Student: The target is a cupin domain-containing protein from Bacteroidota.

Target sequence: MRCSFIHHGFCSHYVLCLYVTFEPGARSHWHSHPGGQMLLAIGGIGYYQERGKSIQILQKGDVVKCPPNVPHWHGASPAVAFMQVVITPNTATGRVTWMKPVTDMECANVKK

Starting binder: SPDEFFFKSIEFKLFIEGIKEGAKEAGISEKEAFKMVFKAIIVLAEKNKEYEKKNGEPLMTPEEAKEFLKEMKKHDPELGKEFEEVLKKQ

The predicted pose of the binder on its target:
């Protein structure tokens, strides 16, 4: 996830805090954070998935703590936008490692 | 773990300095940048018991909460009061 997306907040050498809106059907690439990440769902309906696990459906008030270096993605459900706050600490070792796009098939596997 | 995330290291101090740096780069005030982070931290703390029940570990340790409270009181006394109330309910 890059600082240039639909968001407000800030990025720095040591910490990132972004309020991010995903339009319906929009999603990040697979990625990881060396310092881990906390994600707070603040509106809409979102999807979150760690590699090797099933998709989690997120609604307002849900919290995800992504462990360091665990590949994951997040985005909005197909019909409803998703709004989240993310805090990524310890970015001195790297903010994010970007990986492959999330395929339509992977995203469609929400019920598993 | 959450414990290693925020605590007892240069990392927490760098986290705070990072908020100041981020404010400068984003062209927003330090007050605004800290408020963005602190509001999120307060909501995370409100979810702490529920999260721990489900996951076997908290989002935030008591030691991390103390450090955040100290910084909140310094940078935004009203948010510091709000956070203190949240911690009392836990």
């Amino acid at each position: 996830m890059r600082c240039s997306f639909i968001h407000h907040g800030f990025c720095s050498h040591y910490v990132l805090c972004l309020y991010v809106t995903f339009e319906p059907g929009a999603r990040s690439h697979w990625h990881s954070h060396p310092g881990g990440q906390m994600l707070l769902a603040i509106g809409g309906i979102g999807y979150y998935q760690e590699r090797g696990k099933s998709i989690q459906i997120l609604q307002k008030g849900d919290v995800v703590k992504c462990p360091p270096n665990v590949p994951h993605w997040h985005g909005a459900s197909p019909a409803v936008a998703f709004m989240q706050v993310v805090i990524t600490p310890n970015t001195a070792t790297g903010r994010v490692t970007w990986m492959k796009p999330v395929t339509d098939m992977e995203c469609a596997n929400v019920k598993k | 773990s959450p414990d290693e995330f925020f605590f007892k290291s240069i990392e927490f101090k760098l986290f705070i300095e990072g908020i100041k740096e981020g404010a400068k780069e984003a062209g927003i005030s330090e007050k605004e940048a800290f408020k963005m982070v602190f509001k999120a931290i307060i909501v995370l703390a409100e979810k702490n018991k529920e999260y721990e029940k489900k996951n076997g570990e908290p989002l935030m340790t008591p030691e991390e909460a103390k450090e955040f409270l100290k910084e909140m009181k310094k940078h935004d006394p009203e948010l510091g009061k709000e956070f203190e109330e949240v911690l009392k309910k836990q």

Tutor: All structures and effects described here come from computation, so they are plausible but untested predictions.

Student: What happens with A to L at position 33 and V to A at position 37?

Tutor: This mutant is predicted to weaken binding sharply. In the binder's second helix, A33 rests against the target's F10, and V37 against F10 and C17. With the replacements, the model cannot place the binder reliably. Leucine may crowd F10 while alanine leaves a gap, but their effects cannot be separated.

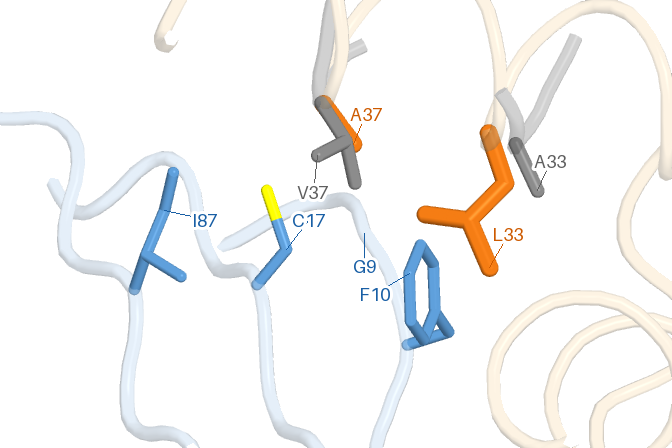
A33L and V37A near target F10, C17 and I87, with old side chains gray, new ones orange and target residues blue. These views use one predicted model apiece and draw its polar contacts as dashes; some don't hold up in repeat predictions, and the text doesn't count them.

Student: How about F to Y at position 5 and A to V at position 33?

Tutor: The pair is predicted to weaken binding greatly. The binder's F5, in the opening loop, lies against target M38, and the mutant has no dependable placement. Tyrosine adds a polar hydroxyl beside a greasy methionine, and valine adds bulk beside target F10. Either could be responsible.

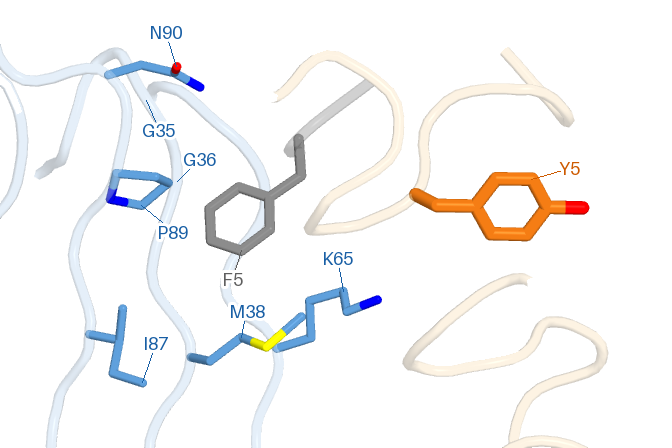
F5Y near target M38, I87 and P89.

Student: And F to R at position 6, with E to K at position 11?

Tutor: Those are predicted to weaken binding. The binder's F6 leans on target M38, whereas arginine finds no lasting partner. Position 11, in the first helix, goes from no stable contact to grazing target N90. Losing the nonpolar contact is a plausible cost, though the added positive charge may also matter.

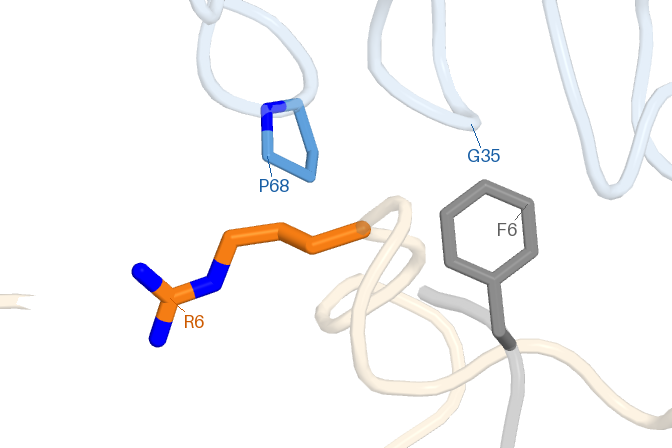
F6R near target G35 and P68.

Student: What does A to F at position 40 do?

Tutor: It is predicted to strengthen binding. Alanine, in the binder's second helix, hardly reaches target L40, V85 and I87. Phenylalanine settles against all three, plus M38 and V86, apparently filling spare room on a hydrophobic sheet. Binder K47 also gains a hydrogen bond to the backbone of target G61, while binder M36 loses its backbone hydrogen bond to target Y19. This mutant becomes the parent sequence.

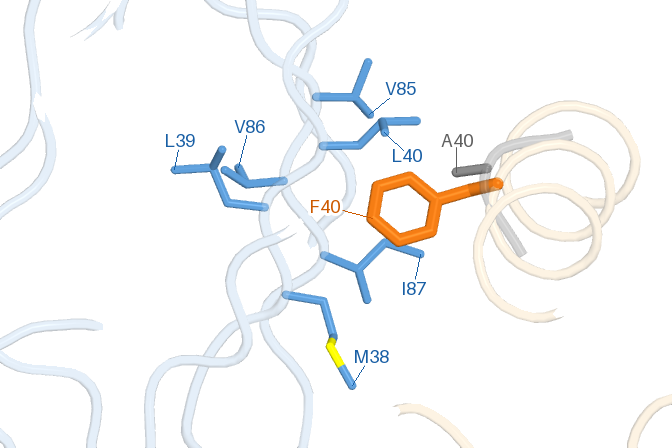
A40F among target M38, L40, V85 and I87.

Student: What about E to Q at position 21 and V to N at position 37?

Tutor: Together they are predicted to weaken binding severely. Binder E21 touches the target loop at S12 and H13, and V37 covers target F10 and C17. The mutant's position on the target becomes uncertain. Asparagine is near valine's size but polar, so I suspect it suits that greasy spot poorly, although the lost charge at 21 could contribute.

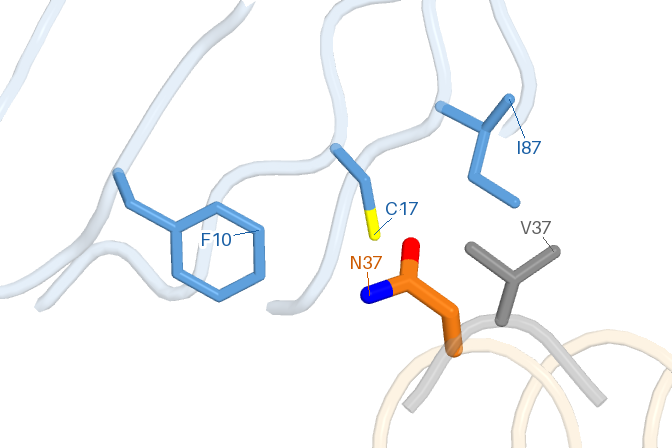
V37N near target F10, C17 and I87.

Student: Suppose we take G to Q at position 18 and A to R at position 33.

Tutor: That is predicted to weaken binding by a wide margin. Binder G18 makes a backbone hydrogen bond to target S12, A33 meets target F10, and no credible complex emerges once both are replaced. Long side chains probably cannot fit where the helices approach the target so closely.

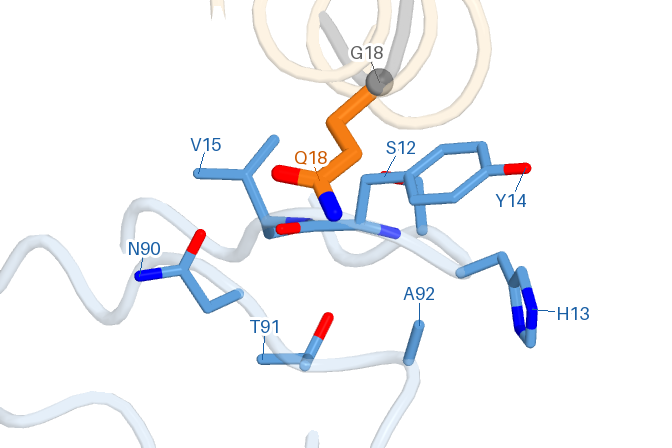
G18Q beside target S12, H13, Y14 and V15.

Student: And G to T at position 22 alone?

Tutor: This single replacement is predicted to weaken binding drastically. G22, in the binder's first helix, only brushes target F10, C11 and S12, yet threonine leaves the binder without a reliable placement. Glycine's value here is probably that it takes up so little room.

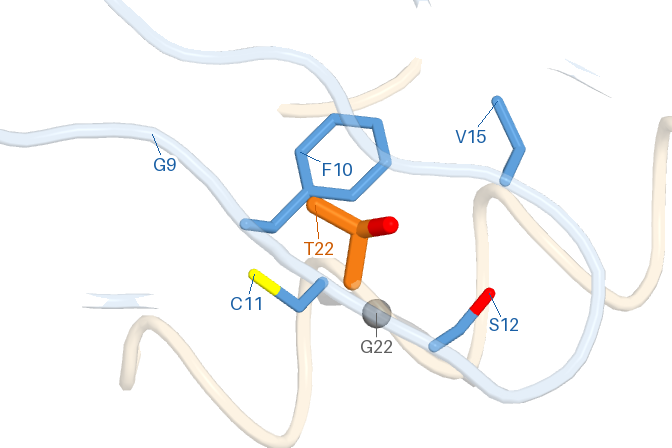
G22T beside target F10, C11 and S12.

Student: What comes of K to S at position 47?

Tutor: It is predicted to weaken binding substantially. The binder's lysine lies along target G61 and V63 and hydrogen-bonds to the G61 backbone, while serine scarcely reaches either. Binder F7 and Y51 pick up contacts with target P89 and K65, and F40 loses target V86. Those gains apparently cannot make up for lysine's reach.

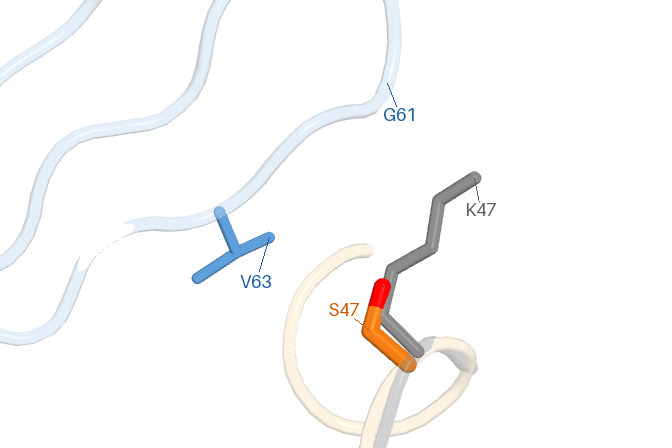
K47S near target G61 and V63.

Student: How do E to Q at position 11 and L to A at position 59 fare?

Tutor: They are predicted to strengthen binding. Binder position 11 grazes target N90 either way. In a binder loop, L59 touches target M38 and V63, whereas A59 makes a backbone hydrogen bond to target K65. Binder Y51 also meets K65, and F40 trades target V86 for L39, although binder E50 comes near the like-charged target D62. A smaller residue may let the loop settle, but neither replacement is isolated. Both enter the parent sequence.

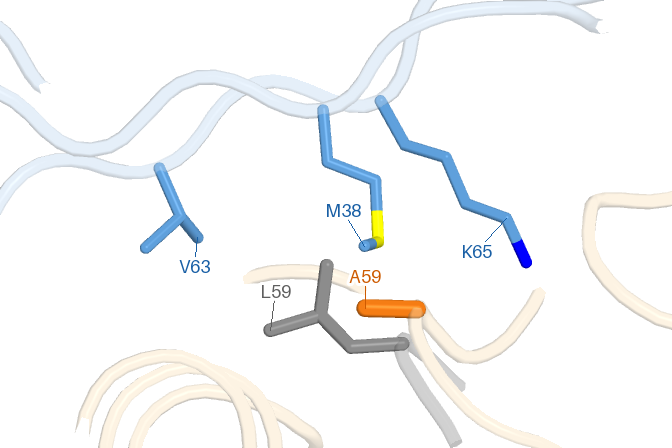
L59A near target M38, V63 and K65.

Student: What about A to I at position 26?

Tutor: That one is predicted to weaken binding. Both residues touch target F10 from the binder's first helix, but with isoleucine, binder A33 loses its own contact with F10. The extra bulk seems to push a neighbor off the ring.

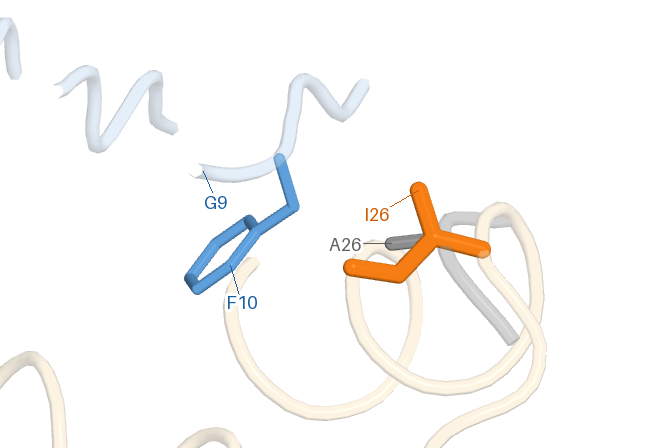
A26I beside target G9 and F10.

Student: And A to V at position 33, V to W at position 37 and L to W at position 44?

Tutor: The three are predicted to weaken binding heavily. In the parent sequence, A33 meets target F10, V37 meets F10, C17 and I87, and L44 meets V63. The model finds no trustworthy arrangement for the mutant. The face stays hydrophobic, so overcrowding is the likelier problem.

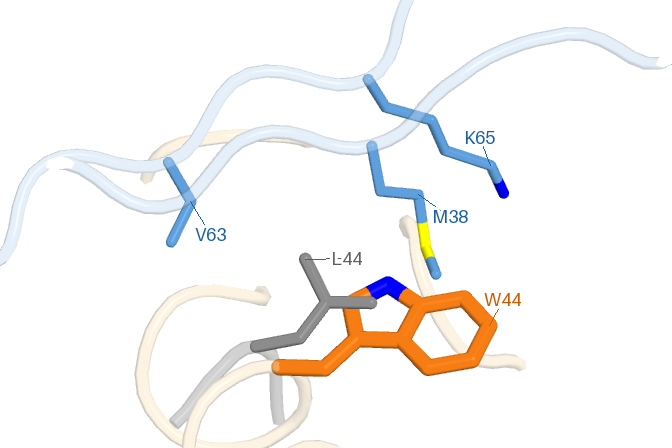
L44W near target M38, V63 and K65.

Student: What follows from L to E at position 14 and K to H at position 47?

Tutor: This mutant is predicted to weaken binding. Glutamate keeps leucine's contact with target Y14. Histidine keeps lysine's contacts with target G61 and V63 and hydrogen-bonds to the G61 backbone. Binder E50 even moves away from target D62, so the contacts do not explain the decline.

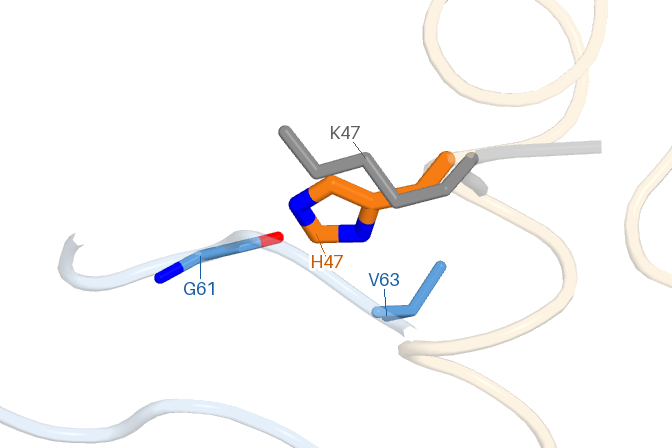
K47H near target G61 and V63.

Student: How about G to Y at position 18, M to Q at position 36 and F to V at position 40?

Tutor: They are predicted to weaken binding markedly, and the binder shifts on the target. Position 18 gives up its hydrogen bond to target S12, with tyrosine landing on M38 and V63 through K65 instead. Q36 loses methionine's hold on target H8, F10 and Y19, and V40 only skims target V85. Binder L14 and F15 lose contacts too. Tyrosine may force the move by not fitting in glycine's place.

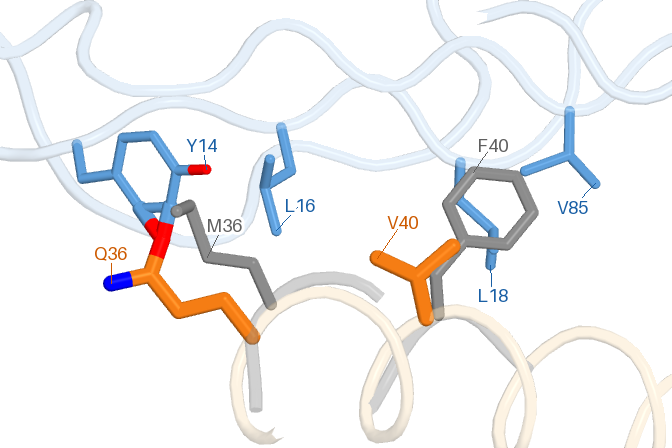
F40V and M36Q with target Y14, L16, L18 and V85.

Student: And G to H at position 18 with I to Y at position 19?

Tutor: These are predicted to weaken binding strongly. Binder G18 bonds to target S12 and I19 rests on target F10, but the mutant cannot be positioned with any certainty. Every larger residue at 18 has accompanied a steep drop, which suggests a tight fit, though other replacements were always present.

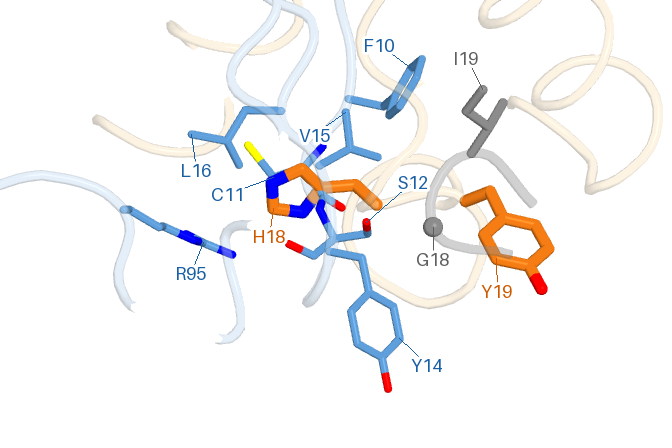
G18H and I19Y near target F10, S12 and Y14.

Student: What about D to N at position 3, L to E at position 14 and F to V at position 40?

Tutor: This combination is predicted to strengthen binding, and becomes the parent sequence. Binder position 3 loses a faint touch on target P68, and E14 stays against target Y14. V40 keeps target L40, V85 and I87 but releases M38 and L39. Binder I41 now reaches M38, V43 reaches V63 and E4 reaches P68, while K47 leaves G61. Valine may let neighboring residues sit closer, but the credit cannot be assigned. E14 and V40 both appeared in poorer mutants, so their partners there may have been the trouble.

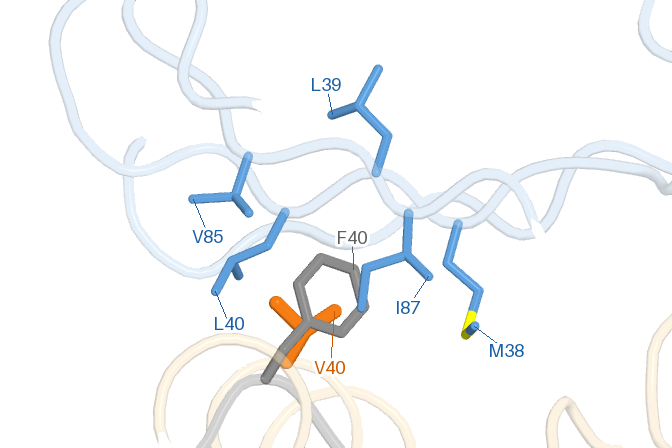
F40V among target M38, L40, V85 and I87.

Student: What does V to K at position 43 do?

Tutor: It is predicted to weaken binding. Lysine touches target L40 and V63 just as valine does, while binder E4 loses target P68. A charged side chain is probably a poorer match for those two nonpolar residues.

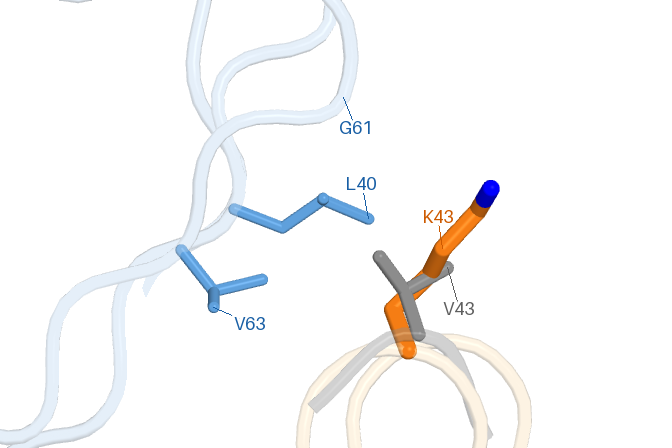
V43K near target L40, G61 and V63.

Student: And F to L at position 7, I to A at position 19 and Y to V at position 51?

Tutor: Those are predicted to weaken binding considerably. Binder F7 lightly touches target P89 and N90, I19 covers target F10, and Y51 lies against target K65. The mutant has no convincing placement. All three side chains shrink, so lost packing is a reasonable guess.

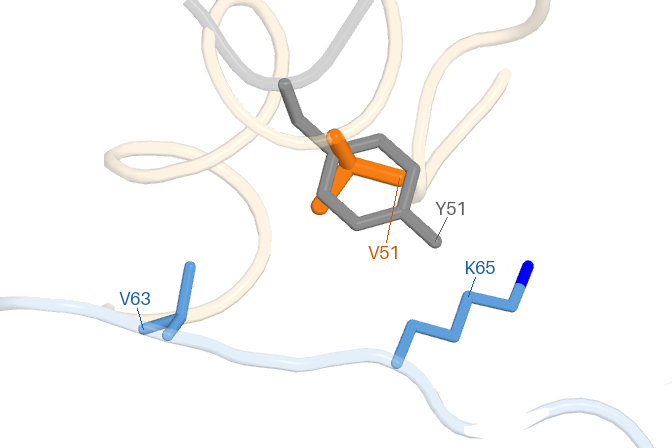
Y51V near target V63 and K65.

Student: How about A to L at position 23, I to Y at position 28 and Y to E at position 51?

Tutor: The set is predicted to weaken binding dramatically, leaving the complex ill-defined. Binder A23 and I28 sit at the fringe of target F10, where larger residues may collide. Glutamate could in principle pair with target K65, but it removes the ring lying there. No single cause stands out.

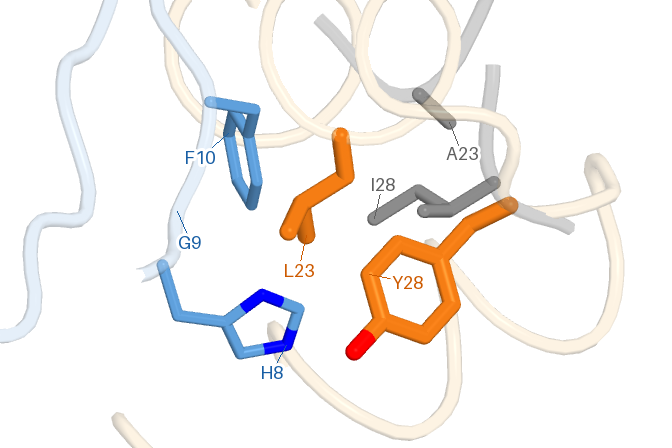
I28Y and A23L near target H8, G9 and F10.

Student: What happens with K to H at position 47 and G to A at position 80?

Tutor: The pair is predicted to weaken binding. Histidine retains lysine's contact with target V63, and position 80, in the binder's fourth helix, has no lasting target contact either way. Binder F6 gains target P89 while E4 loses P68. The contacts offer little explanation, but both mutants with H47 decline, hinting that lysine is preferable.

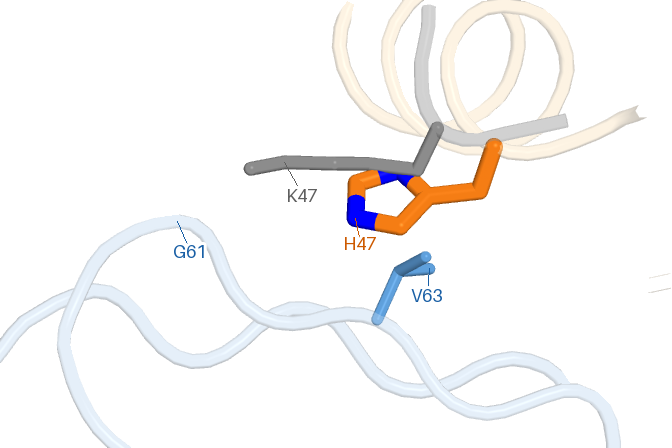
K47H near target G61 and V63.

Student: Which design comes out best, and what does this target want?

Tutor: The best is the current parent sequence, which differs from the start by carrying N3, Q11, E14, V40 and A59. It is predicted to bind much more strongly, with a confidently modelled interface.

Final binder: SPNEFFFKSIQFKEFIEGIKEGAKEAGISEKEAFKMVFKVIIVLAEKNKEYEKKNGEPAMTPEEAKEFLKEMKKHDPELGKEFEEVLKKQ

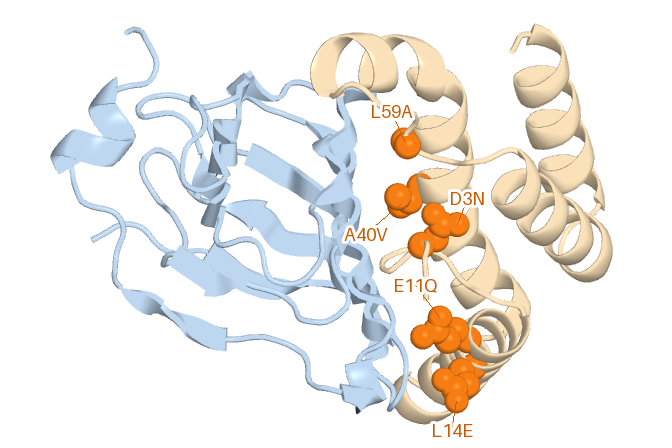
The final complex, with the target pale blue, the binder pale orange and side chains that differ from the start as orange spheres.

Tutor: The predictions favor a close-fitting, mostly nonpolar face. Target F10 is surrounded by binder I19, A26, A33, M36 and V37, with small residues preferred at 26 and apparently at 33. Glycine is favored at 22, and probably at 18, beside the target's S12 loop.

The target's hydrophobic patch of M38, L40, V63, V85 and I87 is covered by binder F5, F15, V40, I41, V43 and L44. Position 40 seems to need more than alanine, with both phenylalanine and valine appearing in improved designs. At the edge, the predictions favor the long K47 over target V63, and the best design has Y51 and the A59 backbone against target K65.

They argue against added bulk around target F10 and S12, a charge at binder position 43 and a short side chain at 47. Less certainly, they also discourage polar residues at 36 and 37.